# A nanobody against a reelin-like protein from Asterias

The target is a reelin-like protein from Asterias, possibly a single domain of it: MMGTRLDVIPECTTEEASSLLISMVCGRDALPLHTVSSDLMFVLQIGSTTIDNPSYSVKAILLQYTVNNAINWHLIESHDLVDYQRAQRLSYSLPTRAKGRAVRFRWWQPQHDGPGNDQWVIDNIQLVMLRSHMLNRYHQ

The starting binder is a 116-residue nanobody: EVQLVESGGGLVQAGGSLGLSCSASGLTTSDYNTGWYRQAPGKQREFVARILIGGFLAYADTVKGRFTISRDNAKNTVYLQMNSLKPEDTAVYYCSSKNYGGLRYWGQGTLVTVSS

Predicted structure:
Amino acid sequence: MMGTRLDVIPECTTEEASSLLISMVCGRDALPLHTVSSDLMFVLQIGSTTIDNPSYSVKAILLQYTVNNAINWHLIESHDLVDYQRAQRLSYSLPTRAKGRAVRFRWWQPQHDGPGNDQWVIDNIQLVMLRSHMLNRYHQ
Amino acid sequence: EVQLVESGGGLVQAGGSLGLSCSASGLTTSDYNTGWYRQAPGKQREFVARILIGGFLAYADTVKGRFTISRDNAKNTVYLQMNSLKPEDTAVYYCSSKNYGGLRYWGQGTLVTVSS
């Protein structure tokens, strides 16, 4: 079953704030009551067929989350260029502290070698949501 | 010196299950993204699963739902439970650990053979 891309979910939008930052924001309000995020999925490819800089880990794409309205951002993973030269679909099961109504995600590249270098693509972003009372019950 | 030692490989029939372990020394697995890659003969090494510093679990599409990664911090060990095994899962499985900005460490590998 193909998941829904983020940009087809009315409560969530993706935003390219610059060539170095893409963020996912689910409304200005928190997600609906009784729903929580459970899995994040996306496709990532880093680098260009014509560019020779994929070996530096400091040029990685950072995936981060926040649960306090972007006051603090916490690292999920650093995606190094050498590991993602081919497009890869990733699926993340979220830990309890990231399973909130107010979770936001961002992908960003804090360092790069300037225009035309260190390009990256994110596609097919899906956030799987579950009703919260189902998550609180082991005996149903 | 960092060492990652895999164990648990072997021969198993299709549809069966197998558990792999990766014991680490010289690093604390909760400070690293630690996980599994595999390489079949004649193919490139590919990502399988990893458990992240923050407690996130990441899986390749080809194994999601069949494989489960976990960590025991007291034993400094990462586990890969493989269920519903297929002949396509036959490979040498490597444990790997990496933190942000650091080098990637590799184990020596353990062979998993899934017969039809």

Numbering is sequential along each chain, with no antibody scheme. The site spans two target strands, residues 75–79 and 89–93, and nearby loops and helices. The binder's CDR2 lies along the second strand, with framework and CDR3 contacts on either side.

Structures and binding outcomes are all computed, and none has experimental support. Each variant is compared with the reference, the best design up to that point.

## The CDR2 loop

L52T replaces a binder leucine that rests against the target's Ile76, Glu77 and Tyr92. Predicted affinity is reduced, and no dependable pose emerges. Threonine is shorter and more polar, so it probably covers this largely nonpolar patch less well.

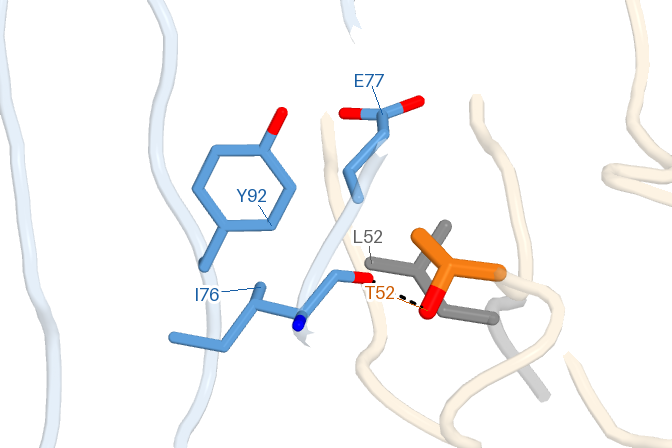
L52T beside target Ile76, Glu77 and Tyr92, with the old side chain gray, the new one orange and target residues blue. Each close-up shows one of several predicted models, with close polar atoms joined by dashes; the text goes by what most predictions agree on, which may be fewer bonds.

F56I removes a ring nestled among the target's Tyr65, Ile76, Tyr92, Leu94, Pro95 and Ala98. The binder is predicted to hold on far more loosely, and its placement becomes uncertain. Isoleucine is just as greasy, which suggests that the pocket needs the ring's size and flat shape too.

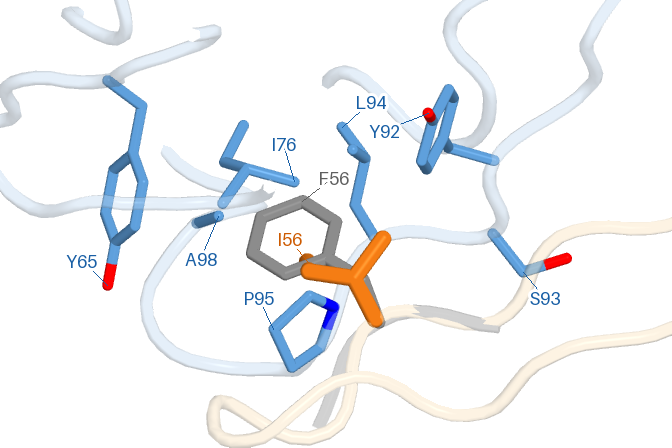
F56I laid onto the reference pose, among target Tyr65, Ile76, Tyr92, Leu94 and Pro95.

G55F and Y59I come together. The binder's Gly55 only grazes target Pro95 and Arg97, while its Tyr59 makes a backbone-to-backbone hydrogen bond with target Ser91. With both introduced, modelled binding is weakened and the pose is unreliable. A bulky ring could strain the turn, or isoleucine could disturb the paired strand; we cannot separate the two.

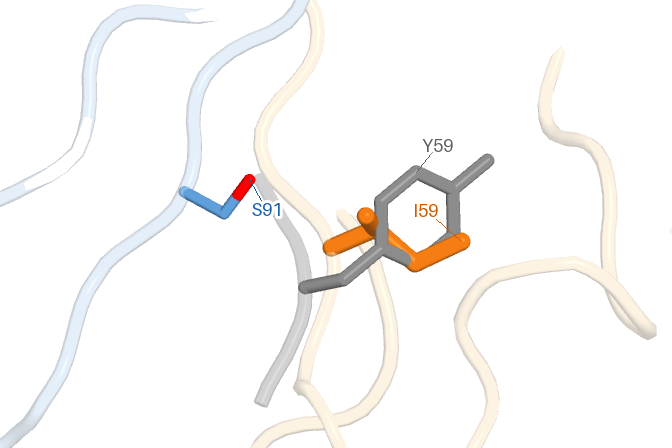
Y59I beside target Ser91.

## CDR3 and the rim of the site

Y100E swaps a CDR3 tyrosine lying against the target's Leu75 and Ser78 for glutamate. Following this change, predicted binding is enhanced, and the variant becomes the reference. Glu100 keeps both contacts and adds a hydrogen bond to the Ser78 backbone, while the binder's Leu57 settles against target Ser93. Apparently the ring is dispensable, and a carboxylate able to accept a backbone hydrogen bond suits this edge.

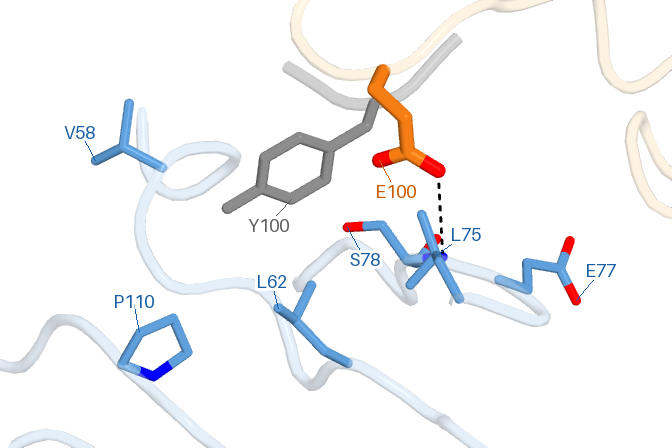
Y100E near target Leu75, Glu77 and Ser78.

Next, G55Y replaces the lightly touching glycine, and K98R alters the binder lysine that forms a salt bridge with target Asp80. Given both, the binder will likely bind much worse, and it finds no convincing pose. Arginine keeps the charge but changes its geometry, and tyrosine adds bulk to the turn. Either could be responsible.

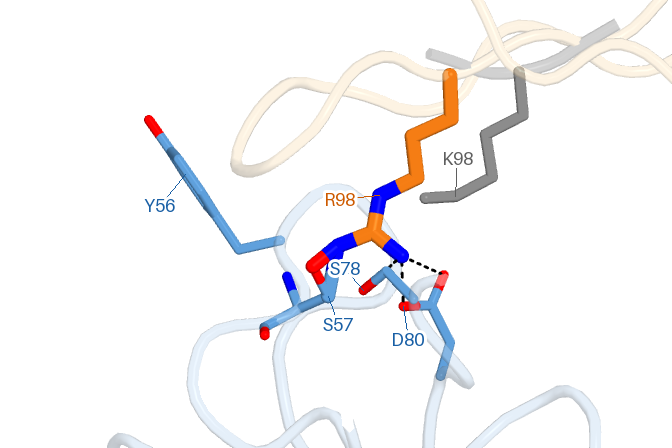
K98R near target Ser78 and Asp80.

G55N on its own puts a small amide at that position, beside the target's Pro95 and Arg97. The computed verdict is reduced binding. Asn55 brushes the same residues as glycine, so the contacts do not explain the loss.

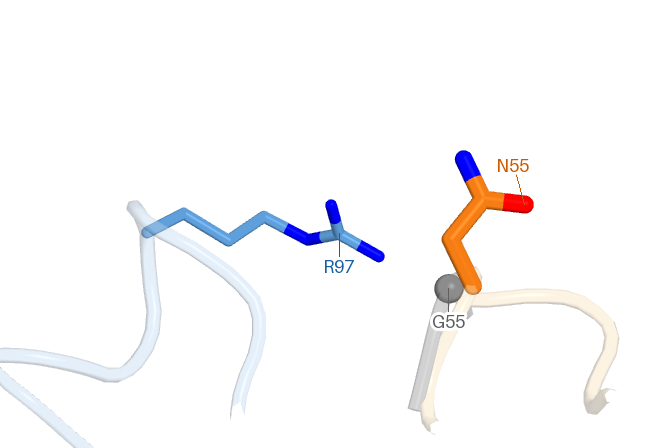
G55N beside target Arg97.

G55N then returns with T29V, which changes a CDR1 threonine that has no stable contact with the target. Predicted affinity improves, and both changes enter the reference. Val29 also stays clear of the target, Asn55 skims only Pro95, and the binder's Glu100 loses its hydrogen bond to Ser78. Since G55N alone fares worse, T29V makes the difference in this background. The contacts do not show how, though an indirect effect on loop conformation is conceivable.

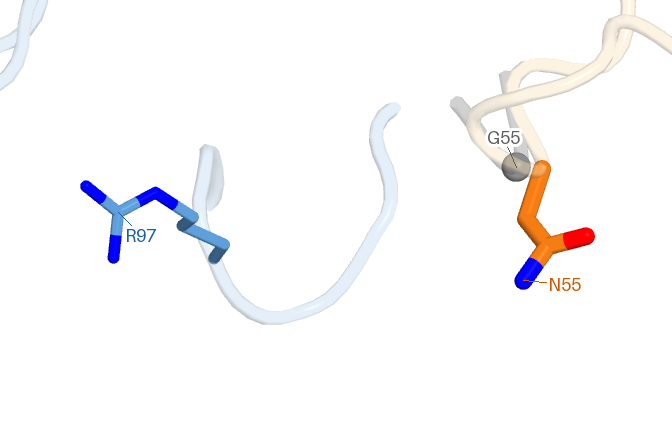
G55N, from the variant also carrying T29V, beside target Arg97.

## The face around target Tyr92

A58V enlarges a binder alanine that touches target Tyr92. The binder is now expected to hold on more tightly, so the change is carried forward. Val58 keeps Tyr92 and also reaches target Leu90. Its extra methyl groups plausibly fill a small hydrophobic gap between them.

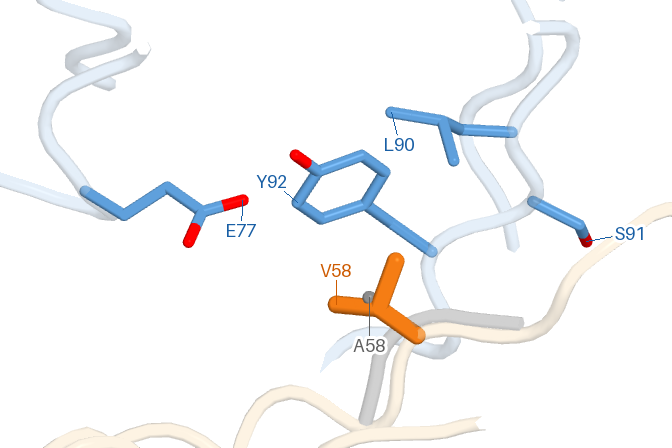
A58V beside target Leu90, Ser91 and Tyr92.

L52V shortens the leucine spanning target Ile76, Glu77 and Tyr92. Introduced into the reference, it weakens predicted binding. Val52 touches only Glu77, and the binder's Glu100 slips away from target Leu75. Valine is nonpolar yet loses out as threonine does, so leucine's reach seems to be what matters.

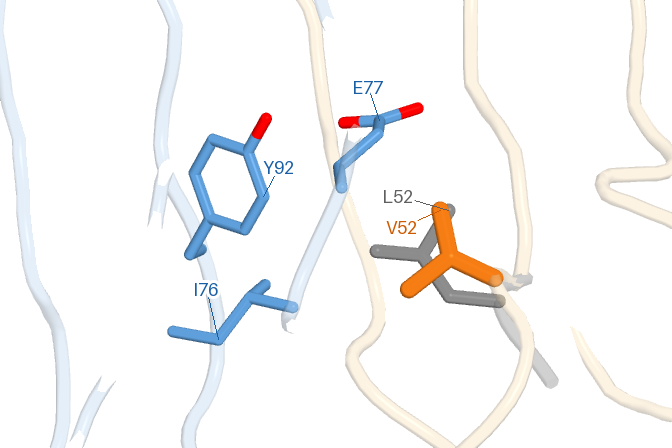
L52V beside target Ile76, Glu77 and Tyr92.

F56N puts an amide in place of the ring enclosed by target Tyr65, Tyr92 and their aliphatic neighbours. Modelled binding is sharply reduced, with no trustworthy pose. Asparagine would leave the pocket underfilled and give up contact with water for little in return.

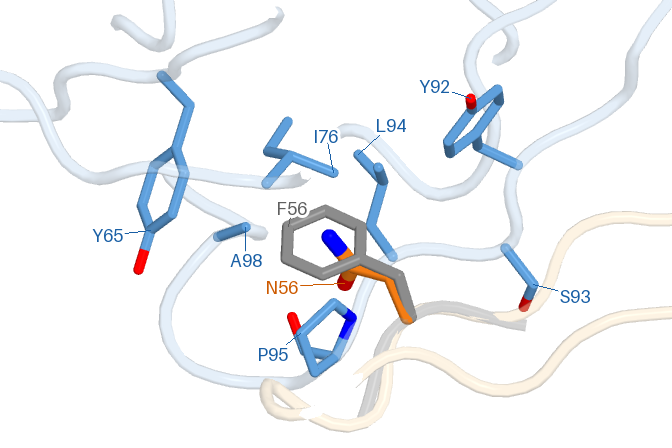
F56N laid onto the reference pose, among target Tyr65, Ile76, Tyr92, Leu94 and Pro95.

N55D adds a negative charge where the binder's asparagine makes only glancing contact with target Ser93, Pro95 and Arg97. This variant will likely bind about as well as the reference, which keeps Asn55. Asp55 forms a salt bridge with Arg97, but the binder's Phe56 loses contact with Tyr92, its Lys64 loses a hydrogen bond to Ser91, and its Glu100 leaves Leu75. Those losses may cancel the gain.

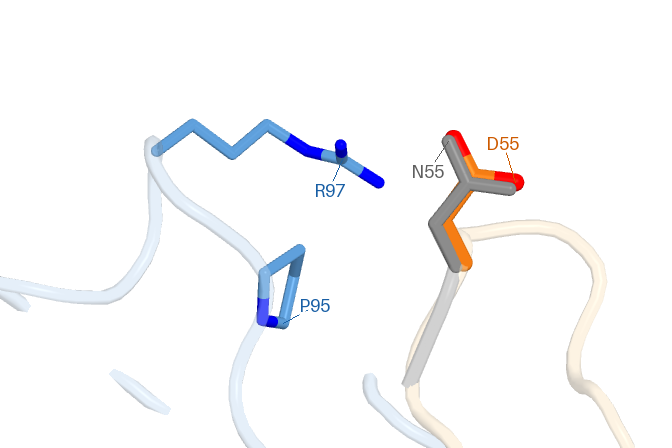
N55D beside target Pro95 and Arg97.

F56R and R104T change the binder's pocket-filling ring and the CDR3 arginine paired with target Asp83. The predicted verdict is greatly reduced binding, and the pose cannot be relied on. Putting charge into a hydrophobic pocket and removing a salt bridge could both be costly, but their shares are unknown.

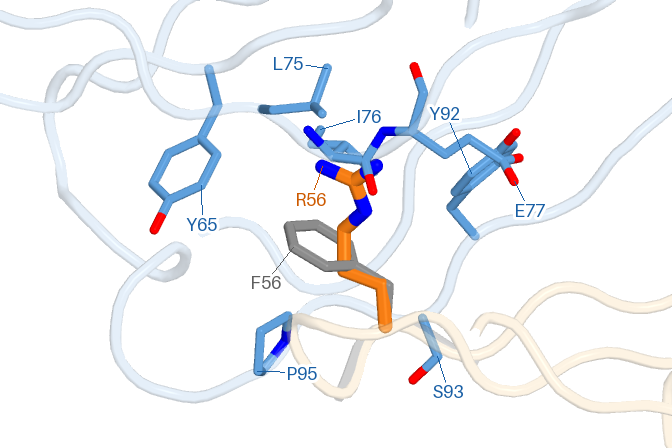
F56R laid onto the reference pose, near target Tyr65, Ile76, Tyr92 and Pro95.

V58F and Y59Q alter adjacent binder residues: the valine against target Leu90 and Tyr92, and the tyrosine whose backbone pairs with target Ser91. Computed affinity falls steeply, and no clear placement is found. Phenylalanine may overfill a gap that suits valine and push the strands apart, although the glutamine could also contribute.

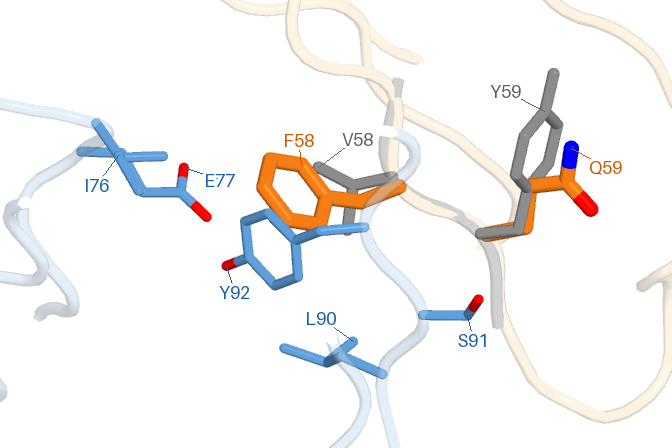
V58F and Y59Q laid onto the reference pose, near target Leu90, Ser91 and Tyr92.

## Target Glu77 and the neighbouring pocket

R50L replaces a binder arginine that forms a salt bridge with target Glu77 and, in the current reference, hydrogen bonds with target Tyr84 and Tyr92. The binder is predicted to hold on far more loosely, without a settled pose. Leucine can make none of these bonds and presumably leaves the Glu77 carboxylate without its partner.

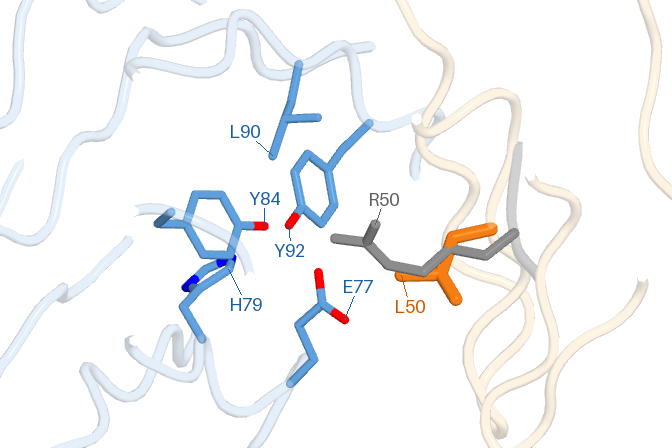
R50L laid onto the reference pose, near target Glu77, Tyr84 and Tyr92.

R50E reverses that arginine's charge, while R104N removes the binder's salt bridge to target Asp83. With the pair introduced, modelled binding is severely weakened and the pose is again uncertain. Glu50 would be expected to repel Glu77. Losing Arg50 is already costly on its own, so this says little about Arg104.

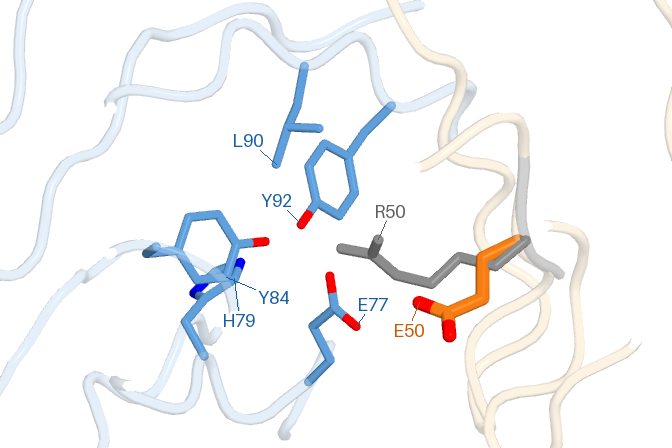
R50E laid onto the reference pose, near target Glu77, Tyr84 and Tyr92.

F56M trades the ring in the pocket for a flexible thioether, and L57R replaces the binder leucine that touches target Ser93 and pairs with its backbone. Following these changes, predicted binding is reduced. Met56 keeps Ile76, Tyr92 and Pro95 but misses Tyr65, Leu94 and Ala98. Arg57 retains only the backbone bond, and the binder also loses the Gly54 hydrogen bond to target Arg97 and the Glu100 contact with target Leu75. Methionine seems to imitate the ring in part, though the two changes cannot be judged separately.

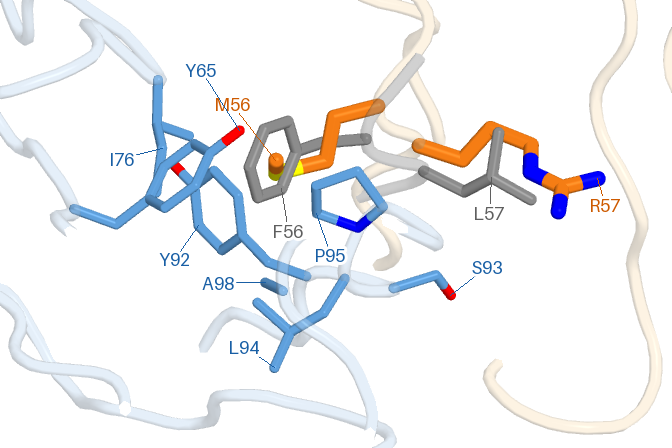
F56M and L57R near target Tyr65, Ile76, Tyr92, Ser93 and Pro95.

## The whole interface

The best design carries T29V, G55N, A58V and Y100E. It is predicted to bind far better than the start, with a confidently modelled interface.

Its sequence is: EVQLVESGGGLVQAGGSLGLSCSASGLTVSDYNTGWYRQAPGKQREFVARILIGNFLVYADTVKGRFTISRDNAKNTVYLQMNSLKPEDTAVYYCSSKNEGGLRYWGQGTLVTVSS

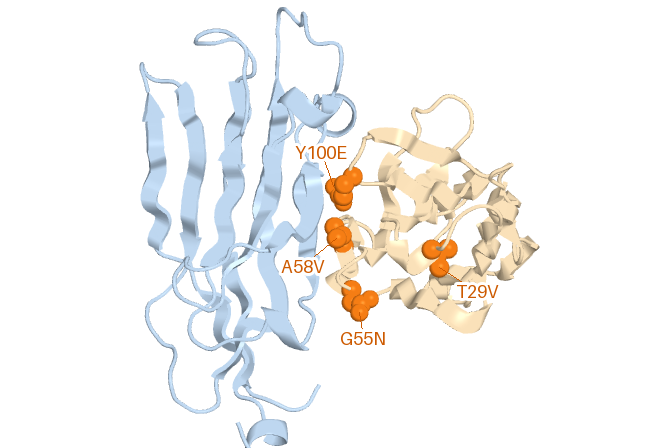
The final complex, with the target pale blue, the binder pale orange and the changed side chains as orange spheres.

The predictions favor a closely fitted hydrophobic centre around target Tyr92. On the binder, that means phenylalanine at 56, leucine's reach at 52 and a modest branched side chain, valine, at 58. Beside these, Arg50 supplies the positive charge and hydrogen bond donors that target Glu77, Tyr84 and Tyr92 appear to need.

The favored design also keeps the backbone pairing of binder residues 57 and 59 with target Ser93 and Ser91, and Phe47 against target Leu90. Salt bridges surround this centre: binder Asp61, Lys64, Lys98 and Arg104 meet target Arg89, Asp39, Asp80 and Asp83, respectively, though none is tested alone. Glutamate is preferred to tyrosine at 100, even though its hydrogen bond does not persist, and Val29 helps alongside Asn55 without touching the target.

The predictions argue against shortening Leu52 or replacing Phe56 or Arg50. Aromatics at 55 or 58 are also suspect, although they appear only in paired changes.